# Mutating a minibinder against a flavodoxin-like domain

The starting design was a helical minibinder of 76 residues, set against the C-terminal end of a flavodoxin-like domain-containing protein. All structures and binding changes described here were computed by modelling, not measured.

Target: MRPTLLIVHHSATGGTQQIAEAAAAGARHGEEVDVIFRHAAESGPDDLIAADLFLFATPEMLAAMAGVMKDFFDRSYYPALDRIAGRPYALLVCAGSDGSNAVRQVERIAAGWRLKRVADPLIVCTEAQTPEAILAPKRIAPEDLARCGDLGRALAAGLSLGIF

Starting design: DDDDDDDDDDILKELLRVAENMPDGDDDDKRSIIRTLRRFLNGEISKSELRRQLLRYSRSSNPFIKRIIKIIFEIL

Backbone model:
Amino acid sequence: MRPTLLIVHHSATGGTQQIAEAAAAGARHGEEVDVIFRHAAESGPDDLIAADLFLFATPEMLAAMAGVMKDFFDRSYYPALDRIAGRPYALLVCAGSDGSNAVRQVERIAAGWRLKRVADPLIVCTEAQTPEAILAPKRIAPEDLARCGDLGRALAAGLSLGIF
Amino acid sequence: DDDDDDDDDDILKELLRVAENMPDGDDDDKRSIIRTLRRFLNGEISKSELRRQLLRYSRSSNPFIKRIIKIIFEIL
């Protein structure tokens, strides 16, 4: 039975959707894992309990993770507590110019669950700094999509080879 | 058989990809392992040289490194 990578994602203007999809495609490349791709509003603790590896993908919005992603964590934290300890996770963040606060927030929740971080957080900055740019649909650069795909391949390999 | 060598190289490439993405820490061992694997995959060093250079990491306190090295030695 192949191990499962759960990707929980939310996107406001498409940037996070693109990088999460690139990671999913990368993880599917070798067919060594099953990838469950689930929007945060549609996911919950049962998805976490069933999966072997988690990838959380959120935009940074107003110096924090997206509210929809925080709602997923609020609904999932206590029902999954002590049921997922030691499981591996990684993190994708799409941001204008920073992303580090969203990373810190997710890592703090993951530490409370006693998850094991198996890759450095990957932050993709769009350099959107005006209200118009921040609100506009995003197009992620091919090199950034490739980085996210490489992360997905590495997560699938690490899981299937028993490294994590 | 031809497929055995290709399979081994494919696994080493995937191990390199895992190593490149694993948490940074302040671990010089990570950088050295990545460099050594790249040299082998580029044809710059032999299998026996790869084994010799990586042997010291089999006792690494970093569990990712320890597991990566174990897998490498199982296929060498």
């Amino acid at each position: 039975m192949r191990p499962t990578l759960l990707i929980v994602h939310h996107s406001a203007t498409g940037g996070t959707q693109q990088i999460a999809e690139a990671a999913a495609a990368g993880a599917r490349h070798g067919e060594e894992v099953d990838v469950i791709f689930r929007h945060a509003a549609e996911s919950g603790p049962d998805d976490l309990i069933a999966a072997d590896l988690f990838l959380f993908a959120t935009p940074e919005m107003l110096a924090a993770m997206a509210g929809v992603m925080k709602d997923f964590f609020d609904r999932s934290y206590y029902p999954a507590l002590d049921r997922i300890a030691g499981r591996p996770y990684a993190l994708l963040v799409c941001a204008g110019s920073d992303g580090s606060n969203a990373v810190r927030q997710v890592e703090r929740i993951a530490a409370g669950w006693r998850l094991k971080r198996v890759a450095d957080p990957l932050i993709v900055c769009t350099e959107a700094q005006t209200p118009e740019a921040i609100l506009a649909p995003k197009r992620i650069a091919p090199e950034d999509l490739a980085r996210c795909g490489d992360l997905g391949r590495a997560l699938a390999a690490g899981l299937s080879l028993g490294i994590f | 058989d031809d497929d055995d060598d290709d399979d081994d190289d494919d696994i080493l490439k995937e191990l390199l990809r895992v190593a490149e993405n694993m948490p940074d820490g302040d671990d010089d061992d990570k950088r050295s392992i990545i460099r050594t694997l790249r040299r082998f995959l580029n044809g710059e060093i032999s299998k026996s040289e790869l084994r010799r250079q990586l042997l010291r990491y089999s006792r690494s306190s970093n569990p990712f490194i320890k597991r990566i090295i174990k897998i490498i030695f199982e296929i060498l």

The binder's first helix lay along the target helix running from D150 to L161. The following loop crossed the target's V118, A119 and D120, while the binder's fourth helix covered the target's I163 and F164. Below, E32 and all residues numbered above 100 belong to the target, and the rest to the binder.

## Design 1

The mutations were R to A at position 17, M to Q at 22, F to E at 64 and R to E at 67. R17 had formed a salt bridge with D150, M22 grazed the target, F64 rested on K116, V118 and F164, and R67 hydrogen-bonded to the I163 backbone.

All told, this variant was predicted to bind far more weakly than the starting design. It had no reliable pose, but two carboxylates beside a hydrophobic patch were plausibly costly.

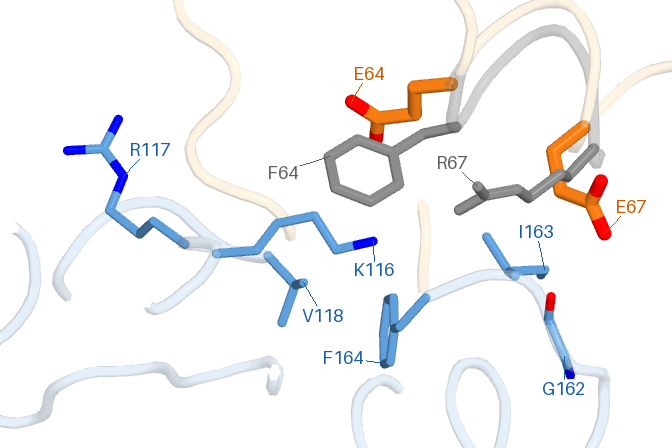
F to E at 64 and R to E at 67, overlaid on the earlier pose near V118, I163 and F164, with old side chains gray, new ones orange and target residues blue. Here and below, any dashes link polar atoms that lie close in one sampled model; a bond that most other predictions lack is treated as absent in the text.

## Design 2

This design changed N to R at position 21, D to N at 24, F to D at 64 and I to F at 71. N21 had touched L151 and A154, both it and D24 hydrogen-bonded to D120, and F64 and I71 covered the target's tail.

In silico, affinity fell steeply, and the binder's placement became uncertain. Putting an acid against V118 and F164 may again have contributed.

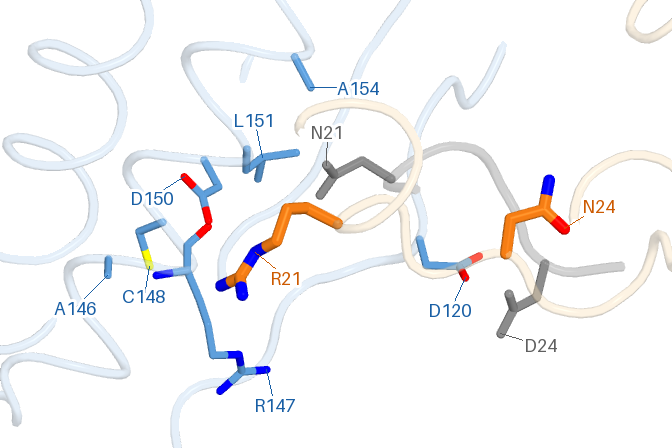
N to R at 21 and D to N at 24, overlaid on the earlier pose near D120, D150 and L151.

## Design 3

L to F at position 15 came with R to A at 67. L15 had leaned on L161, and R67 on I163.

The pair was predicted to be strongly destabilizing for binding. With no dependable pose, I could not distinguish crowding at L161 from lost contact at I163.

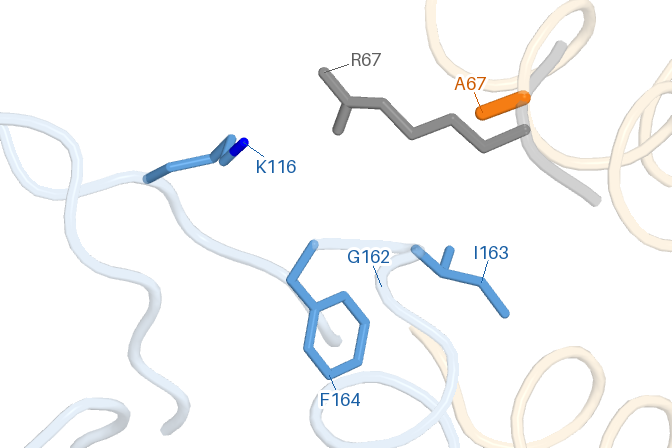
R to A at 67, overlaid on the earlier pose near K116 and I163.

## Design 4

Here the mutations were L to E at position 15, N to S at 21, D to F at 24 and F to L at 64. The old residues had contacted L161, L151, D120 and V118, respectively.

Modelled recognition of the target was much poorer, with no convincing docking. A glutamate facing the greasy L161 was one suspect among four.

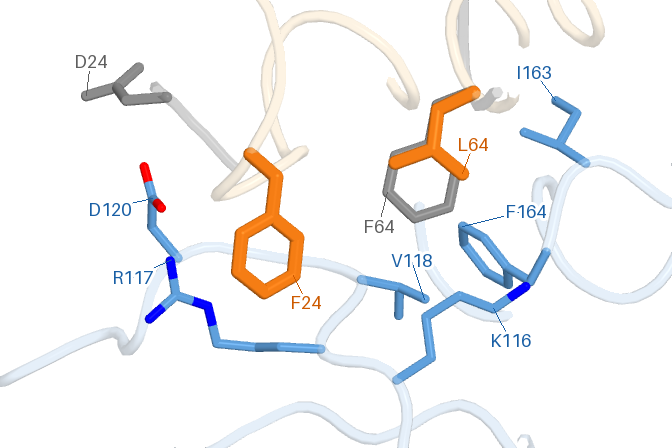
F to L at 64 and D to F at 24, overlaid on the earlier pose near V118, D120 and F164.

## Design 5

This design carried L to Y at position 15, V to M at 18, P to Q at 23 and D to Y at 24. L15 had touched L161, V18 sat over A154 and A157, P23 lay on V118 and A119, and D24 met D120.

The predicted grip was far looser than the starting design's, and no pose could be trusted. All four side chains grew, perhaps beyond the space available.

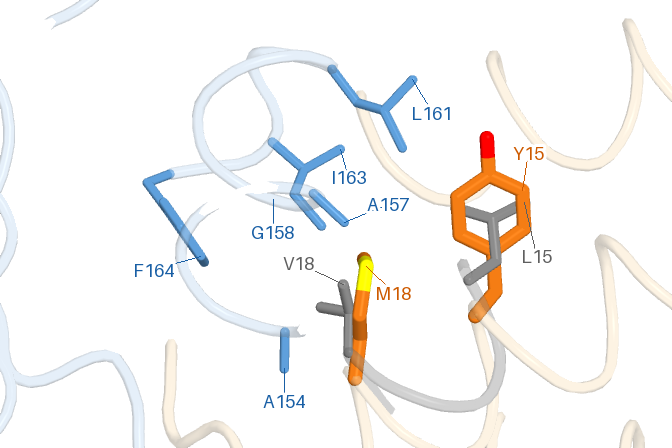
V to M at 18 and L to Y at 15, with A154, A157 and L161.

## Design 6

D to Q at position 24 was paired with R to A at 67. D24 had hydrogen-bonded to D120, and R67 to the backbone of I163.

The computed verdict was a large loss, without a well-defined complex. Removing like charges near D120 and K116 apparently did not make up for whatever was given up.

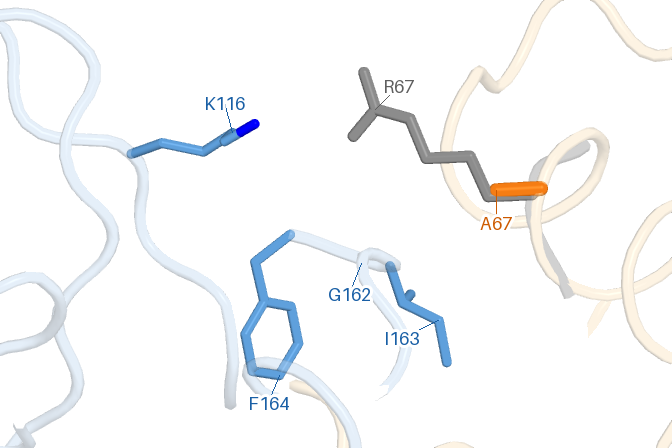
R to A at 67, superimposed on the earlier pose beside G162, I163 and F164.

## Design 7

The mutations were V to M at position 18 and I to F at 71. Both old residues had touched I163, and V18 also A154 and A157.

Overall, predicted binding was much weaker, and the binder found no clear seat. Two alanines allow a close approach between helices, which a long methionine could prevent, though the phenylalanine might equally have been responsible.

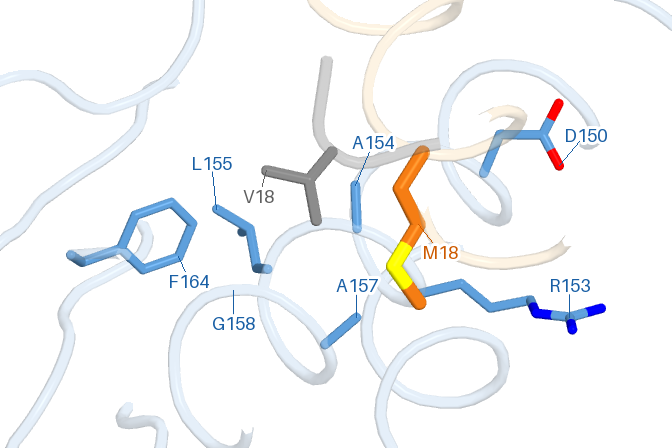
V to M at 18, overlaid on the earlier pose near A154, A157 and G158.

## Design 8

E to K at position 14 came with N to F at 21. E14 had paired with R153 but also sat near the acidic E32, while N21 lay against L151 and A154.

Computed affinity improved over the starting design, and this became the current lead. K14 formed a salt bridge with E32. F21 kept the backbone hydrogen bond to D120 and spread across D150, L151 and A154. Better charge matching and greater hydrophobic burial probably helped, in unknown proportions.

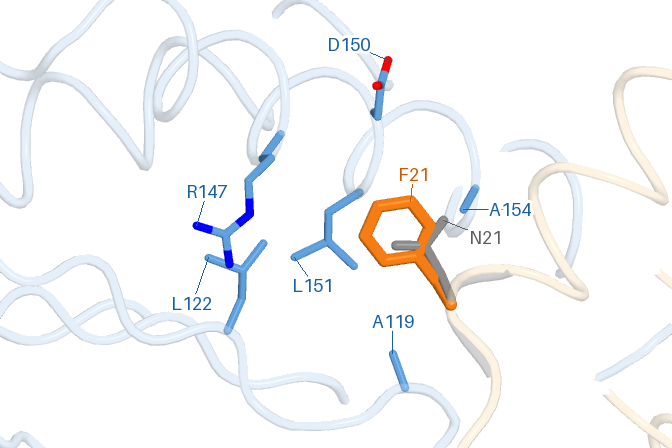
N to F at 21, with D150, L151 and A154.

## Design 9

This design changed L to V at position 15, V to I at 18, F to D at 21 and D to N at 24. L15 had contacted L161, V18 lay on A157 and I163, F21 covered L151 and A154, and D24 sat near D120.

These mutations were predicted to destabilize binding severely. I18 kept valine's contacts, but V15 hardly reached L161 and N24 only skimmed the target. D21 lost the ring's hydrophobic packing and the backbone bond, and brought a likely repulsion with D150.

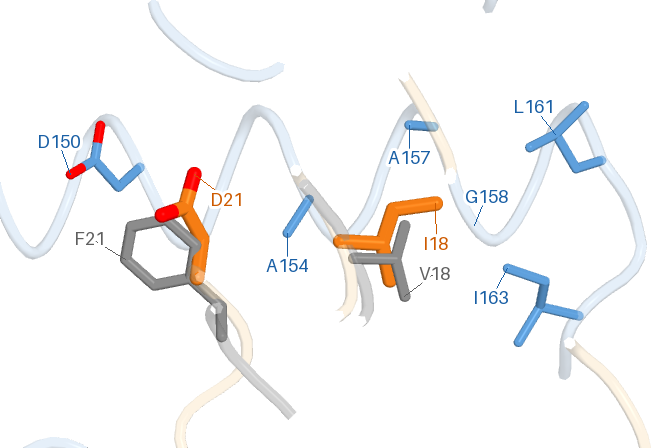
F to D at 21 and V to I at 18 near D150, A154 and A157, with the old binder overlaid on the new pose.

## Design 10

P to N at position 23 accompanied R to S at 67. P23 had rested on V118 and A119, and R67 bonded to the I163 backbone.

Predicted recognition was far poorer than the current lead's. S67 still touched I163 without the bond, while N23 gained hydrogen bonds to R117 and V118. Those contacts hardly explain so large a drop, but proline may have been holding the loop in shape.

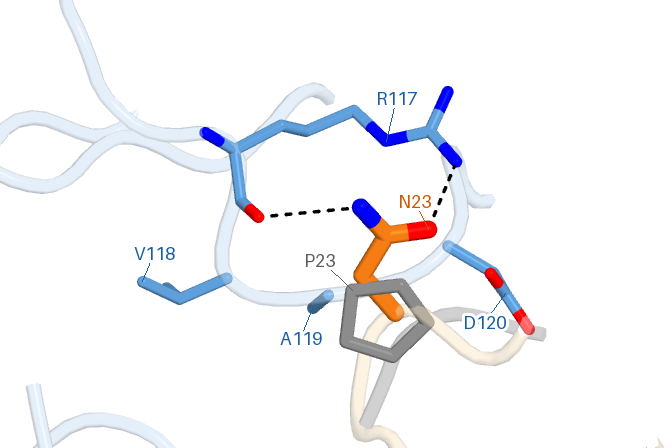
P to N at 23, with R117, V118 and A119.

## Design 11

The mutations were L to P at position 15, F to M at 21, P to L at 23 and R to S at 67. The old side chains had met L161, L151, A119 and I163, respectively.

The modelled grip was much less firm, and no credible pose emerged. A proline within the first helix could well have distorted the binding face.

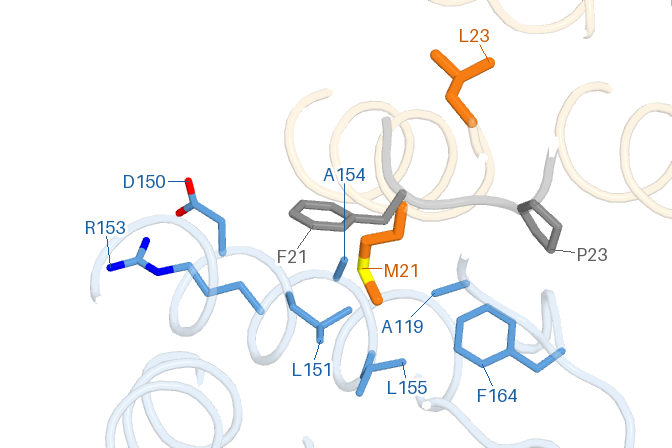
F to M at 21 and P to L at 23, overlaid on the earlier pose near A119, L151 and A154.

## Design 12

M to I at position 22 came with F to Y at 64. M22 had only brushed the target, whereas F64 lay on K116, V118 and F164.

The prediction was neutral, so the current lead stayed. I22 remained peripheral. Y64 sat on V118, I163 and F164 and hydrogen-bonded to the R117 backbone, perhaps only repaying the cost of desolvating its hydroxyl.

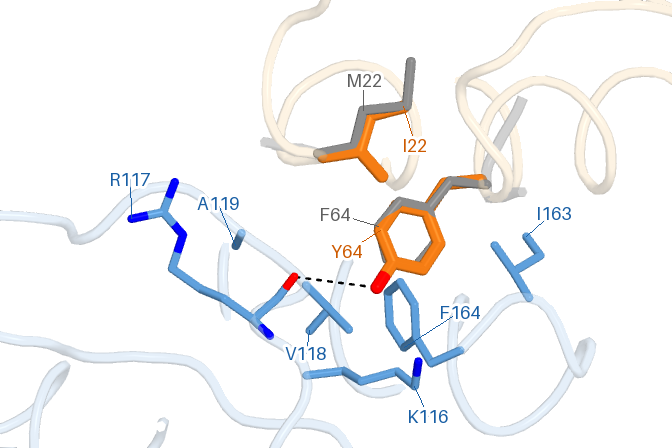
F to Y at 64 and M to I at 22, with R117, V118 and F164.

## Design 13

This design carried F to Q at position 21, M to I at 22, K to R at 66 and I to V at 71. F21 had covered D150, L151 and A154, and I71 touched I163. M22 was marginal, and K66 had no lasting contact.

Taken together, the variant was predicted to bind more weakly. Positions 22 and 66 stayed peripheral, and V71 scarcely reached I163. Q21 lost the D150 contact and the D120 backbone bond, making the missing ring a likely contributor.

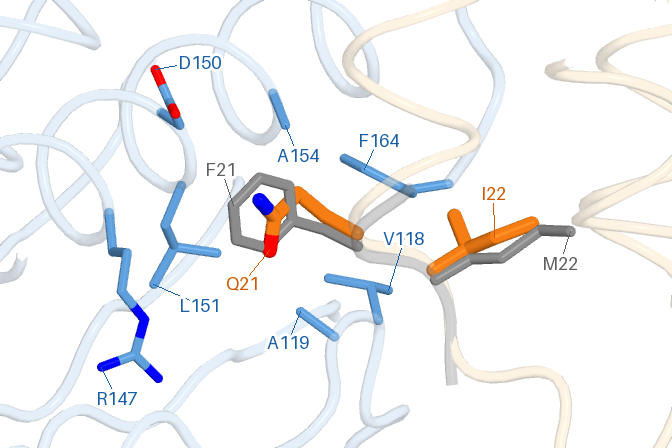
F to Q at 21 and M to I at 22, with V118, L151 and A154.

## Design 14

The mutations were K to I at position 14, M to F at 22, P to E at 23 and R to S at 67. K14 had paired with E32, M22 and P23 faced V118 and A119, and R67 bonded to I163.

In silico, affinity dropped far below the current lead's, leaving the pose unresolved. Losing the salt bridge and the proline together may have been too much.

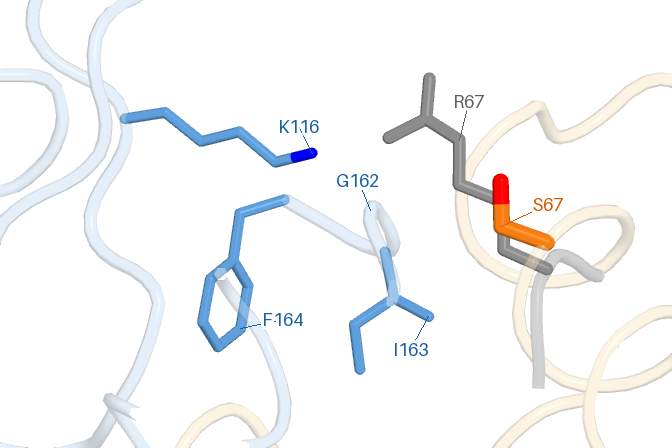
R to S at 67, with K116, I163 and F164.

## Design 15

Here K to R at position 14 joined R to G at 17, M to L at 22 and R to S at 67. K14 and R17 had formed salt bridges with E32 and D150, M22 grazed the target, and R67 bonded to I163.

The set was predicted to be neutral for binding and was not kept. R14 retained the E32 bridge and added contacts with S160 and L161, possibly offsetting the lost D150 bridge and I163 bond. G17 and L22 touched little. Since S67 was tolerated here, suspicion in design 10 shifted toward the proline mutation.

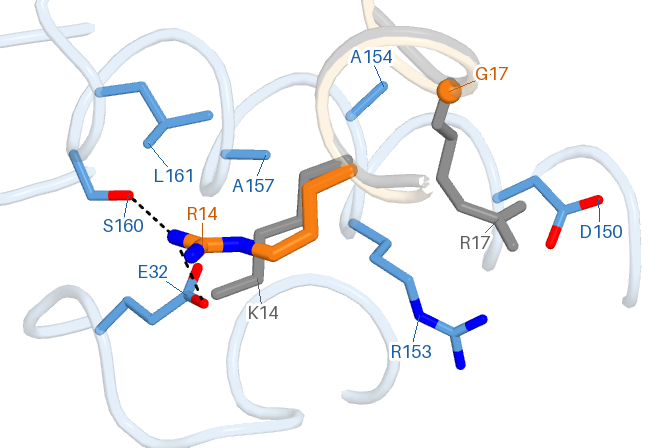
K to R at 14 and R to G at 17, with E32, D150 and S160.

## Design 16

This design changed R to I at position 17, F to L at 64, R to N at 67 and I to V at 71. R17 had paired with D150 but sat near R153. F64 lay on K116, V118 and F164, R67 bonded to I163 close to K116, and I71 touched I163.

Modelled recognition was better, and this became the current lead. I17 rested on R153 and A154, L64 on V118, I163 and F164, and V71 on I163, while N67 preserved the backbone bond. Relieving two positive-positive encounters while keeping the packing probably helped, though no mutation was tested alone.

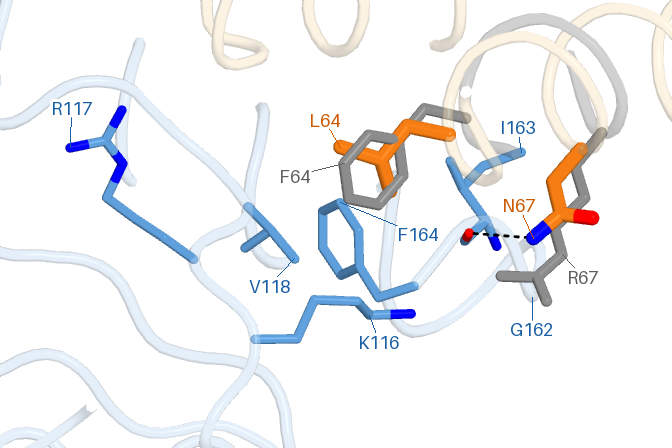
F to L at 64 and R to N at 67, with K116, V118, I163 and F164.

## Design 17

M to I at position 22 came with L to Y at 64. M22 had remained marginal, and L64 nestled against V118, I163 and F164.

The predicted grip was about as firm as before, and the current lead was retained. I22 again contributed little contact. Y64 bonded to the R117 backbone, but both it and V71 lost touch with I163, suggesting an even trade.

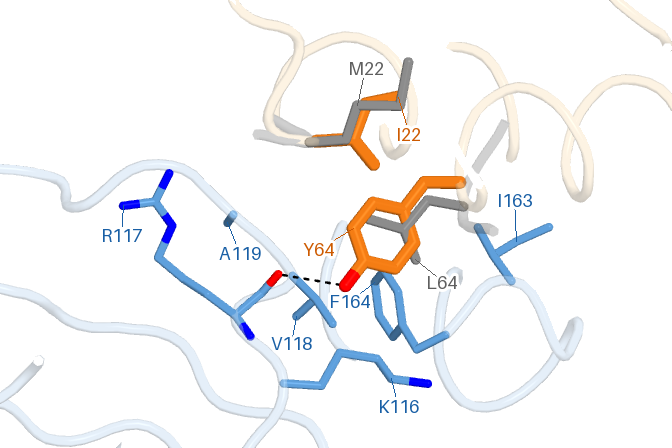
L to Y at 64 and M to I at 22, with K116, R117 and V118.

## Design 18

The mutations were V to T at position 18, P to A at 23, K to R at 30 and N to G at 67. V18 had sat on A154, A157, G158 and F164, P23 lay on V118 and A119, K30 brushed D120, and N67 bonded to I163.

The computed result was a heavy loss. T18 and A23 made new hydrogen bonds to the target backbone, but T18 shed most of valine's packing and R30 made no steady contact. G67, L64 and V71 largely left I163. Polar bonds seemed a poor substitute for hydrophobic fit.

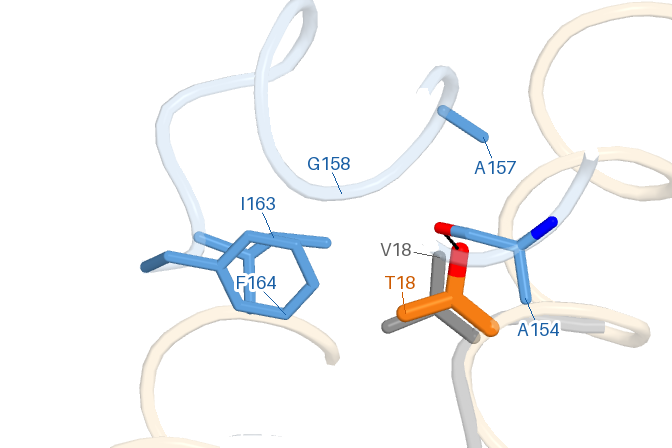
V to T at 18, with A154, A157, G158 and F164.

## Design 19

I to A at position 17 was combined with P to D at 23. I17 had covered R153 and A154, and P23 lay on V118 and A119.

All told, predicted binding was weaker than the current lead's. A17 hardly reached A154, and V71 slipped off I163. D23 gained a salt bridge with R117 but sat near the acidic D120. Thinner packing and a looser loop may have outweighed the new bridge.

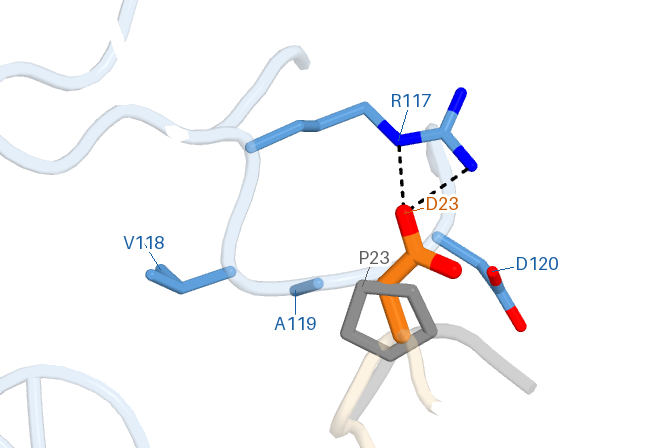
P to D at 23, with R117, V118 and D120.

## What this target wants

Design 16 was the best overall, with a confidently modelled interface and much stronger predicted binding than the start. It carried K14 and F21 from design 8, plus I17, L64, N67 and V71.

Final design: DDDDDDDDDDILKKLLIVAEFMPDGDDDDKRSIIRTLRRFLNGEISKSELRRQLLRYSRSSNPLIKNIIKVIFEIL

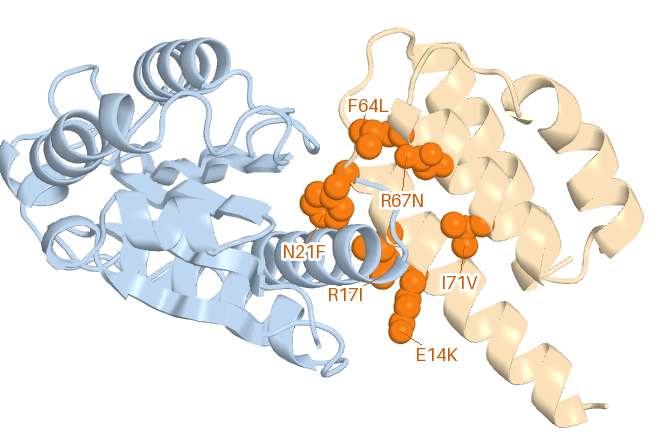
The final complex, with the target pale blue, the binder pale orange and the mutated side chains as orange spheres.

The predictions favored a compact hydrophobic face on the binder's first helix: L15 against L161, I17 against R153 and A154, V18 over A154 and A157, and F21 across D150, L151 and A154. At the edge, they favored a positive residue at 14 to pair with E32, and in the loop a proline at 23 over V118 and A119. Every design that replaced L15, V18, P23, D24 or the acquired F21 fared worse, although always alongside other mutations.

On the fourth helix, the predictions favored leucine or an aromatic residue at 64, a neutral hydrogen-bond donor at 67 for the I163 backbone, and aliphatic residues at 68 and 71 against I163. Position 22 was comparatively forgiving. They argued against acids at 21 or 64, extra bulk at 15, 18 or 71, and giving up close hydrophobic packing for additional hydrogen bonds.